Client: The target is a CdvA-like coiled-coil domain-containing protein from a Sulfolobales archaeon.

Target sequence: MPRELTPLEQLQLMIPGYRGYKVKDLVWQDDMLVRRYMIDRLENANSNFSKMMSEIARRNPFDERLRALDDLTSRIRELISGINSAQSGGVDVYARWKIHAEQLEQIYEYDLKLVGLASQVERASIERNLDAANQALEELRRLWQDRAKLFYPPELAQ

Starting minibinder: SKEEESDKAKIDAIAEVFRKAGVDGVAMAAAYFEANKEELRSKSDEEVREFVSSRIEEFKKEIEKKESQ

Predicted structure:
Amino acid sequence: MPRELTPLEQLQLMIPGYRGYKVKDLVWQDDMLVRRYMIDRLENANSNFSKMMSEIARRNPFDERLRALDDLTSRIRELISGINSAQSGGVDVYARWKIHAEQLEQIYEYDLKLVGLASQVERASIERNLDAANQALEELRRLWQDRAKLFYPPELAQ
Amino acid sequence: SKEEESDKAKIDAIAEVFRKAGVDGVAMAAAYFEANKEELRSKSDEEVREFVSSRIEEFKKEIEKKESQ
């Protein structure tokens, strides 16, 4: 029945070179690819919203949407900075050789959700849909904060 | 515009192929379209379906070959 792609296969389709953390000395490269995908989507979204802001400001510098766009682009920049600066604490633990296959599957499903949400933010920017962008961005921010926990037990997550 | 409607039709075609393959969401299809935009804009909607389907099938074959090695 296997015409459907697994979460891992979906990630590999969207992110060329993603190996699924299966090559232990290259685990950090897979982490970097996920981060790069997300940042690219968010940078495209910010570019689109910045163009929208410029267009609106030229017609009416008091338009109510300008504050909402400024808040949105600032929050997108903050998330980009957070993704760029986050160190691989959990990924370092994961590079240890005792990670179980069950953890890998959970990680794939989580990364796929992150990738999907980043794509939703970009799509919302193309559609000029601030509400959809805000909703996807907040969920993305929340999930990103908790990602490191997937790589090790809570006792090591301090 | 006609270009926007044409792009949307191609994104919808990709989304249908993706859904049948278990890839959920128009957003993922749109991201795929944007990443392959110049190649996909030159194709008809049916050619886009065939292109994406073929890439997924080739991809599945590559995975199966690597798993057997």
């Amino acid at each position: 029945m296997p015409r459907e792609l697994t979460p891992l296969e979906q990630l590999q389709l969207m992110i060329p070179g993603y190996r699924g953390y299966k090559v232990k000395d290259l685990v950090w490269q897979d982490d970097m690819l996920v981060r790069r995908y997300m940042i690219d989507r968010l940078e495209n979204a910010n570019s689109n919203f910045s163009k929208m802001m410029s267009e609106i400001a030229r017609r009416n510098p008091f338009d109510e949407r300008l504050r909402a766009l400024d808040d949105l682009t600032s929050r997108i920049r903050e998330l980009i900075s957070g993704i760029n600066s986050a160190q691989s604490g959990g990924v370092d633990v994961y590079a240890r050789w005792k990670i179980h296959a069950e953890q890998l599957e959970q990680i794939y499903e989580y990364d796929l959700k992150l990738v999907g949400l980043a794509s939703q933010v970009e799509r919302a920017s193309i559609e000029r849909n601030l509400d959809a962008a805000n909703q996807a961005l907040e969920e993305l921010r929340r999930l990103w904060q908790d990602r490191a926990k997937l790589f090790y037990p809570p006792e090591l997550a301090q | 515009s006609k270009e926007e409607e044409s792009d949307k039709a191609k994104i919808d075609a990709i989304a249908e192929v993706f859904r049948k393959a278990g890839v959920d969401g128009v957003a993922m299809a749109a991201a795929y379209f944007e990443a392959n935009k110049e190649e996909l804009r030159s194709k008809s909607d049916e050619e886009v379906r065939e292109f994406v389907s073929s890439r997924i099938e080739e991809f599945k074959k590559e995975i199966e070959k690597k798993e057997s090695q």

Consultant: Every structure and outcome here is a computed prediction, with no lab measurement behind it.

Client: Mutant 1 changes the binder's V to L at position 23 and A to E at position 30. What happens?

Consultant: It is far less likely to bind, by the model. In the starting design, the binder's loop residue V23 rests against target Q10, and A30 in its second helix against target R123. The mutant has no reliable placement, so neither swap can be singled out.

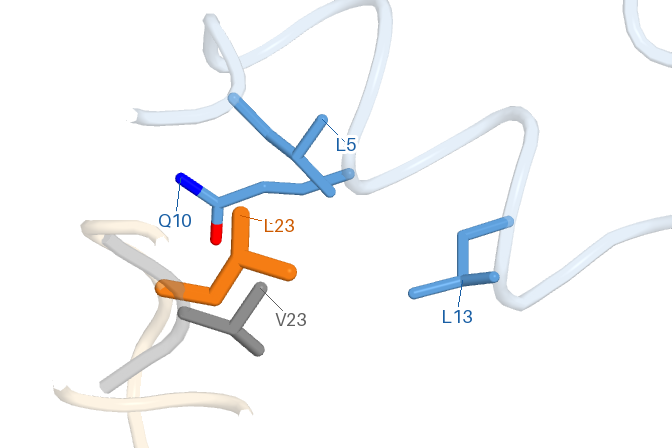
V to L at position 23, overlaid on the earlier pose near target L5, Q10 and L13, with the old side chain gray, the new one orange and target residues blue. In every panel, a dashed line is a polar contact in that particular model; the text goes by what most predictions agree on, which may be fewer bonds.

Client: What about A to F at position 21?

Consultant: Predicted binding is about the same. This residue in the first helix keeps its backbone hydrogen bond and packing with target L5, and the ring also reaches target P2. Meanwhile binder M28 loses target V115, which may offset the gain. The starting design remains the running best.

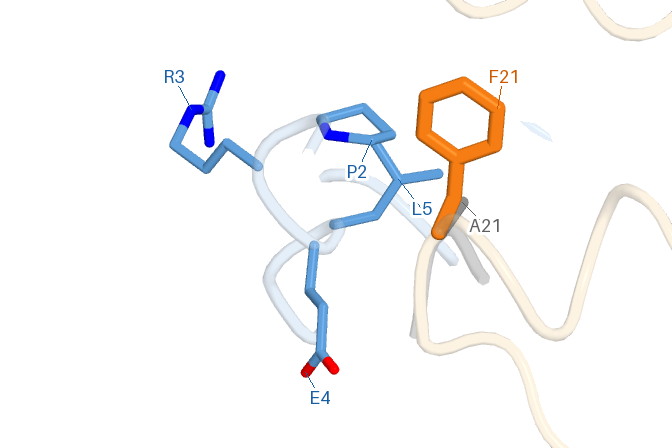
A to F at position 21, beside target P2, R3, E4 and L5.

Client: And K to Y at position 60?

Consultant: The predicted effect is neutral, and the swap is not kept. Like lysine, tyrosine on this third helix touches target R3 and L5 and hydrogen-bonds to the R3 backbone. It adds target P2, while binder F59 trades target E9 for L13, with no net benefit.

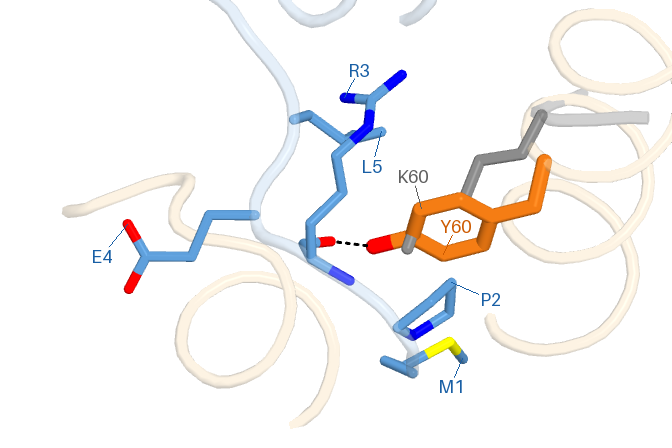
K to Y at position 60, with target residues M1 through L5.

Client: How does Y to L at position 32 fare?

Consultant: It is expected to hurt badly. Binder Y32, in the second helix, lies against target M14, and with leucine no dependable complex emerges. Leucine is hydrophobic too, so the ring's reach or flat shape probably matters.

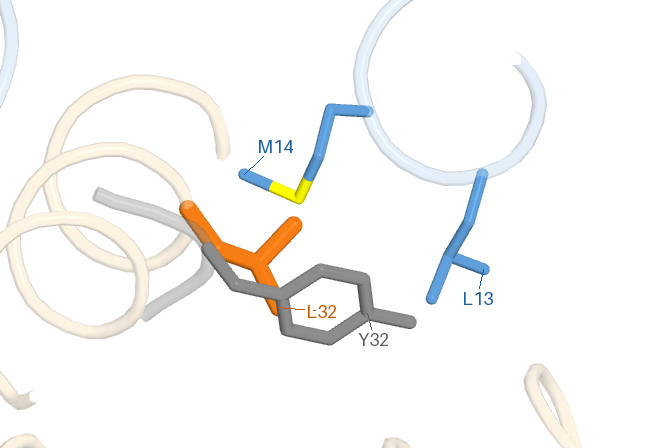
Y to L at position 32, near target L13 and M14.

Client: Mutant 5 has A to W at position 30 and K to R at position 60.

Consultant: The predicted effect is strongly negative. The old contacts with target R123, R3 and L5 give way to an uncertain pose. Tryptophan might crowd target R123, or arginine might repel target R3, but the pair leaves that unresolved.

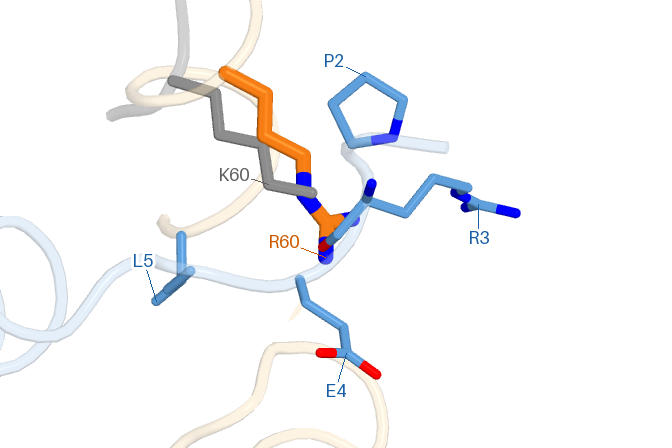
K to R at position 60, overlaid on the earlier pose by target P2, R3, E4 and L5.

Client: What does A to E at position 31 do?

Consultant: Binding becomes much less likely, by the model, with no convincing pose. Binder A31, in the second helix, only grazes target M14, Y37, R41, S119 and E122. A partly buried negative charge near target E122 may be costly, despite R41 nearby.

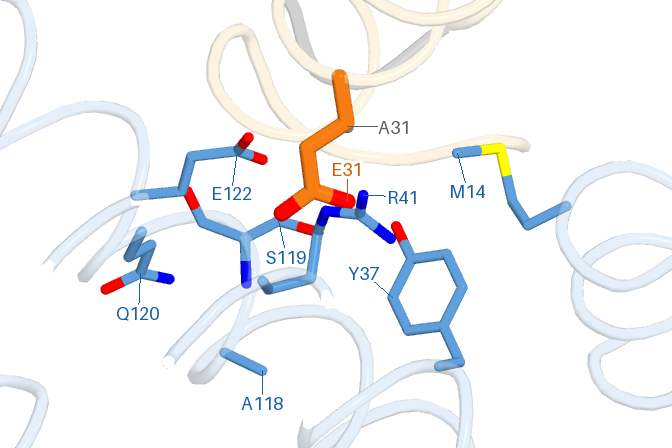
A to E at position 31, overlaid on the earlier pose among target residues including M14, Y37, R41 and E122.

Client: Next are I to L at position 11 and E to D at position 34.

Consultant: This mutant is predicted to bind far more weakly and cannot be placed with confidence. Binder I11 hardly reaches target R123, and binder E34 has no consistent partner, so the contacts don't explain it.

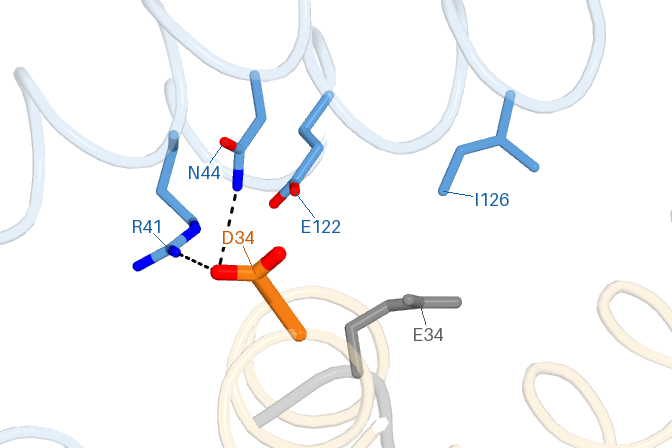
E to D at position 34, with target R41, N44, E122 and I126.

Client: And Y to V at position 32 with F to K at position 59?

Consultant: Together they are expected to hurt severely. The binder loses the rings that meet target M14 and target E9 and Q12, and its pose becomes unreliable. Given mutant 4, removing Y32 may be enough, so this says little about lysine.

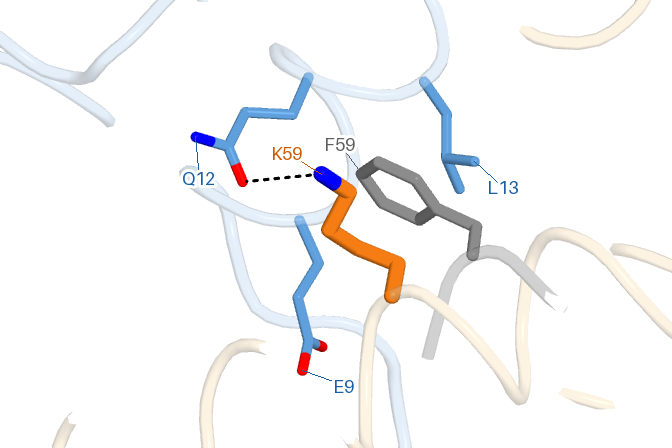
F to K at position 59, near target E9, Q12 and L13.

Client: What about F to L at position 59?

Consultant: It is predicted to bind more tightly and becomes the running best. On the third helix, leucine retains phenylalanine's contacts with target E9 and Q12 and adds L13. The smaller, branched side chain seems to fit this part of the target helix better.

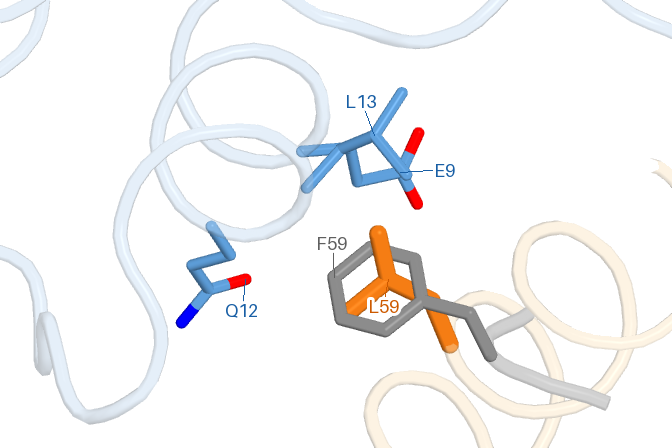
F to L at position 59, against target E9, Q12 and L13.

Client: Mutant 10 adds G to R at position 22 and A to K at position 30.

Consultant: The predicted effect is sharply negative, and no trustworthy pose remains. Binder G22 sits in a loop, with its backbone hydrogen-bonded to target Q10, and may adopt a bend that other residues resist. Lysine at position 30 could also repel target R123.

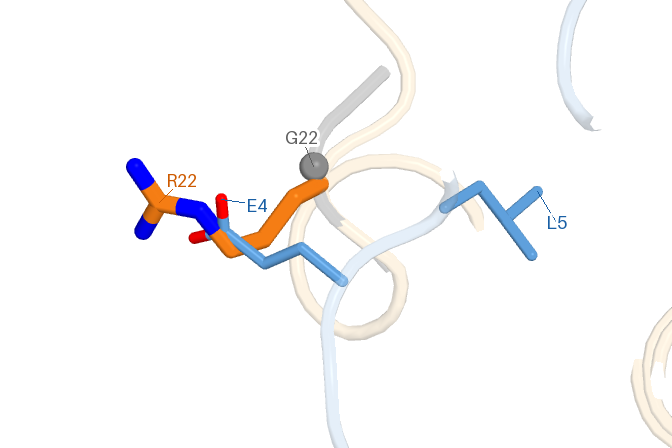
G to R at position 22, overlaid on the earlier pose near target E4 and L5.

Client: How about A to F at position 21 with I to Y at position 63?

Consultant: The pair is expected to help, and both enter the running best. Binder F21 again adds target P2 while holding L5. On the third helix, I63 meets only target E9, whereas tyrosine spreads across T6, L8 and E9. Binder V23 gains target L5, though G22 loses its hydrogen bond to target Q10. F21 alone is neutral in mutant 2, which suggests Y63 contributes, but Y63 is never tried alone.

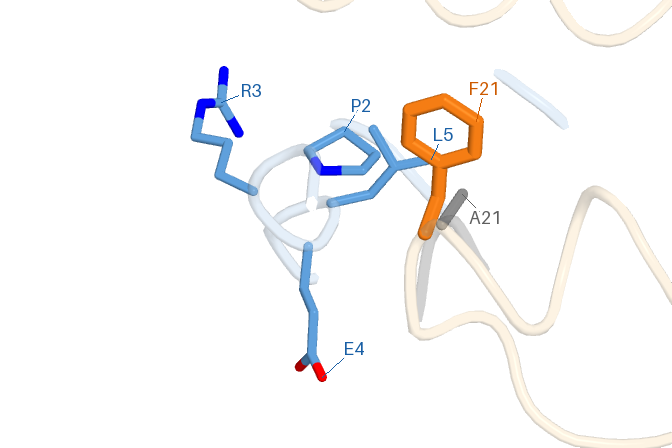
A to F at position 21, alongside target P2, R3, E4 and L5.

Client: Then V to T at position 26 and L to M at position 59?

Consultant: Weaker binding is predicted. Binder V26, in the second helix, leans on target R123, while the more polar threonine scarcely reaches it. Methionine keeps target Q12 and L13 and picks up E9, but binder Y63 loses target T6. Either swap could be responsible.

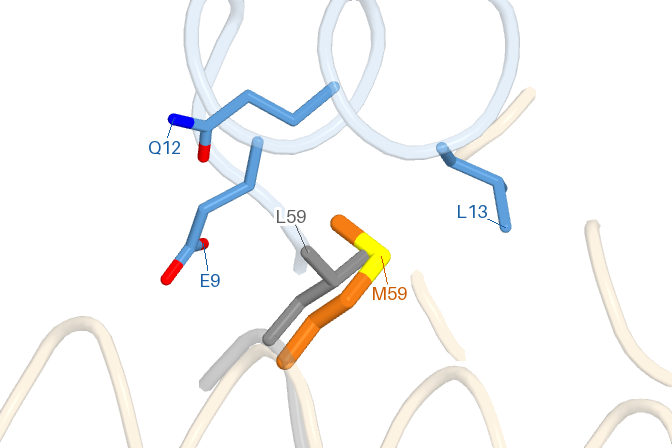
L to M at position 59, with target E9, Q12 and L13.

Client: Mutant 13 has A to Q at position 30 and K to M at position 60.

Consultant: It is more likely to bind, by the model, and is the new running best. Binder position 30 shifts its contact from target R123 to I126. Methionine gives up lysine's hydrogen bond to the target R3 backbone but still packs against R3 and L5, without putting a positive charge beside that arginine. Relief of repulsion is plausible, though neither swap is isolated.

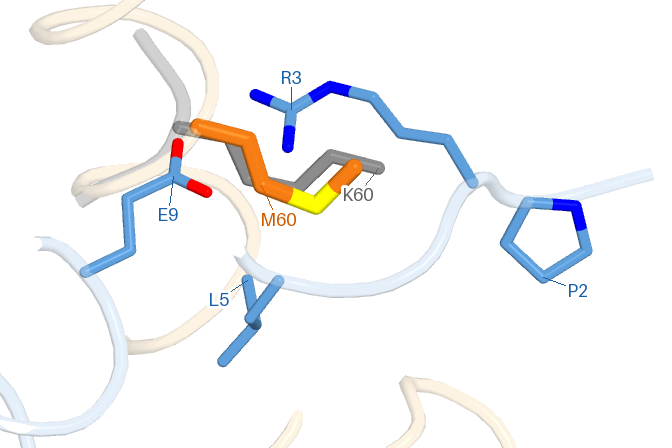
K to M at position 60, near target P2, R3, L5 and E9.

Client: What comes of F to W at position 18 and G to A at position 22?

Consultant: The mutant is predicted to bind much more weakly. In the first helix, tryptophan meets target L13 and M14 as phenylalanine does, and alanine gains target E4. However, binder Y32 and I56 both lose target L13, and binder M28 slips from target V115 to G116. The bulkier ring may displace its neighbors, or alanine may strain the loop.

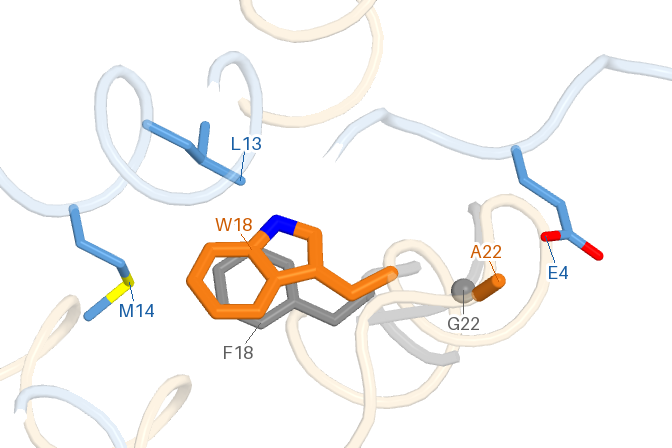
F to W at position 18 and G to A at position 22, with target E4, L13 and M14.

Client: And A to G at position 27 with E to G at position 64?

Consultant: They are expected to hurt. Binder A27 nestles against target S119, Q120 and R123, which glycine largely lets go, and the salt bridge from binder E64 to target R3 disappears. Binder Y63 also moves from target T6 and E9 to Q12. Glycine may loosen both helices as well.

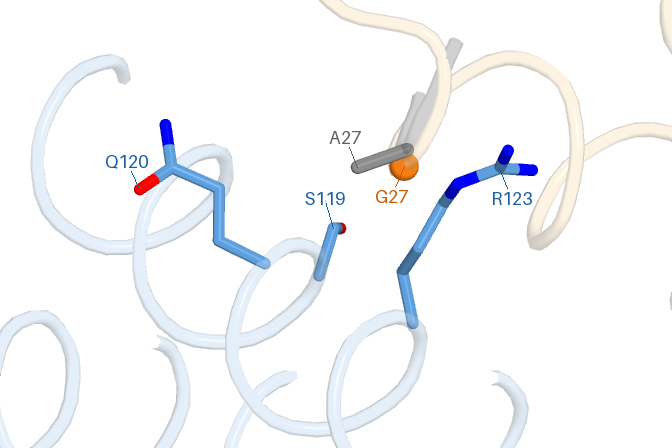
A to G at position 27, facing target S119, Q120 and R123.

Client: What about A to M at position 31?

Consultant: Predicted binding is essentially unchanged, so the running best stands. Methionine turns alanine's glancing contacts into packing against target R41, S119 and E122, while binder M28 and Q30 change partners. There appears to be room here, so glutamate's trouble in mutant 6 is more likely charge than size.

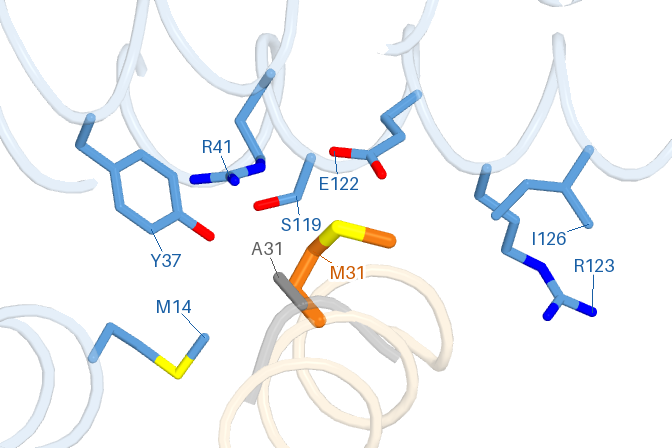
A to M at position 31, among target residues including R41, S119 and E122.

Client: Mutant 17 has M to F at position 28 and M to K at position 60.

Consultant: The predicted effect is negative. In the second helix, phenylalanine keeps methionine's contacts with target M14 and V115 and adds L112 and G116. Lysine restores both the backbone hydrogen bond and the like-charge encounter with target R3. That fits the repulsion idea, although the rigid ring could also be at fault.

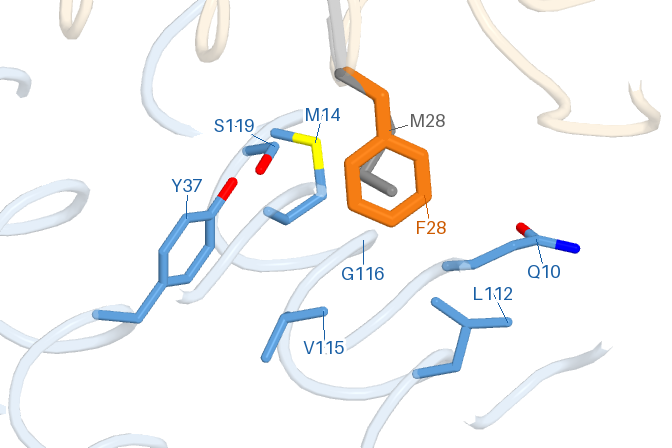
M to F at position 28, with target residues including M14, L112, V115 and G116.

Client: Which design is best overall?

Consultant: Mutant 13, which carries F21, Q30, L59, M60 and Y63. It is predicted to bind far more tightly than the starting design, with a confidently modelled interface.

Final sequence: SKEEESDKAKIDAIAEVFRKFGVDGVAMAQAYFEANKEELRSKSDEEVREFVSSRIEELMKEYEKKESQ

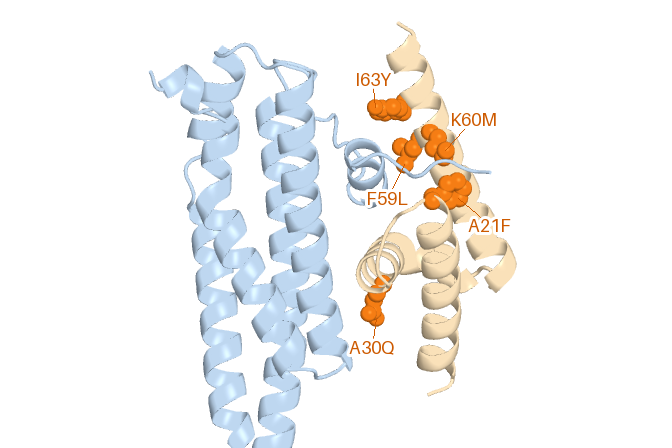
The final complex, with the target pale blue, the binder pale orange and the changed side chains as orange spheres.

Client: What does this target want from a binder?

Consultant: The predictions favor hydrophobic cover for target L13 and M14, supplied by binder F18, M28, Y32, I56 and L59. The clearest preferences are tyrosine over leucine at position 32 and leucine over phenylalanine at position 59.

Along the target's N-terminal stretch, they favor binder F21 and V23 around L5, a broad Y63 over T6, L8 and E9, and uncharged M60 with acidic E64 beside R3. Against the target helix running through S119, R123 and I126, they favor compact binder V26 and A27 and neutral Q30. These preferences are less certain because they rest largely on paired swaps.

Avoid glutamate at binder position 31 and losing the ring at 32. More tentatively, avoid replacing G22, enlarging F18, putting glycine in the contacting helices, or placing charged or very bulky residues at position 30. Extra contacts alone do not ensure better predicted binding.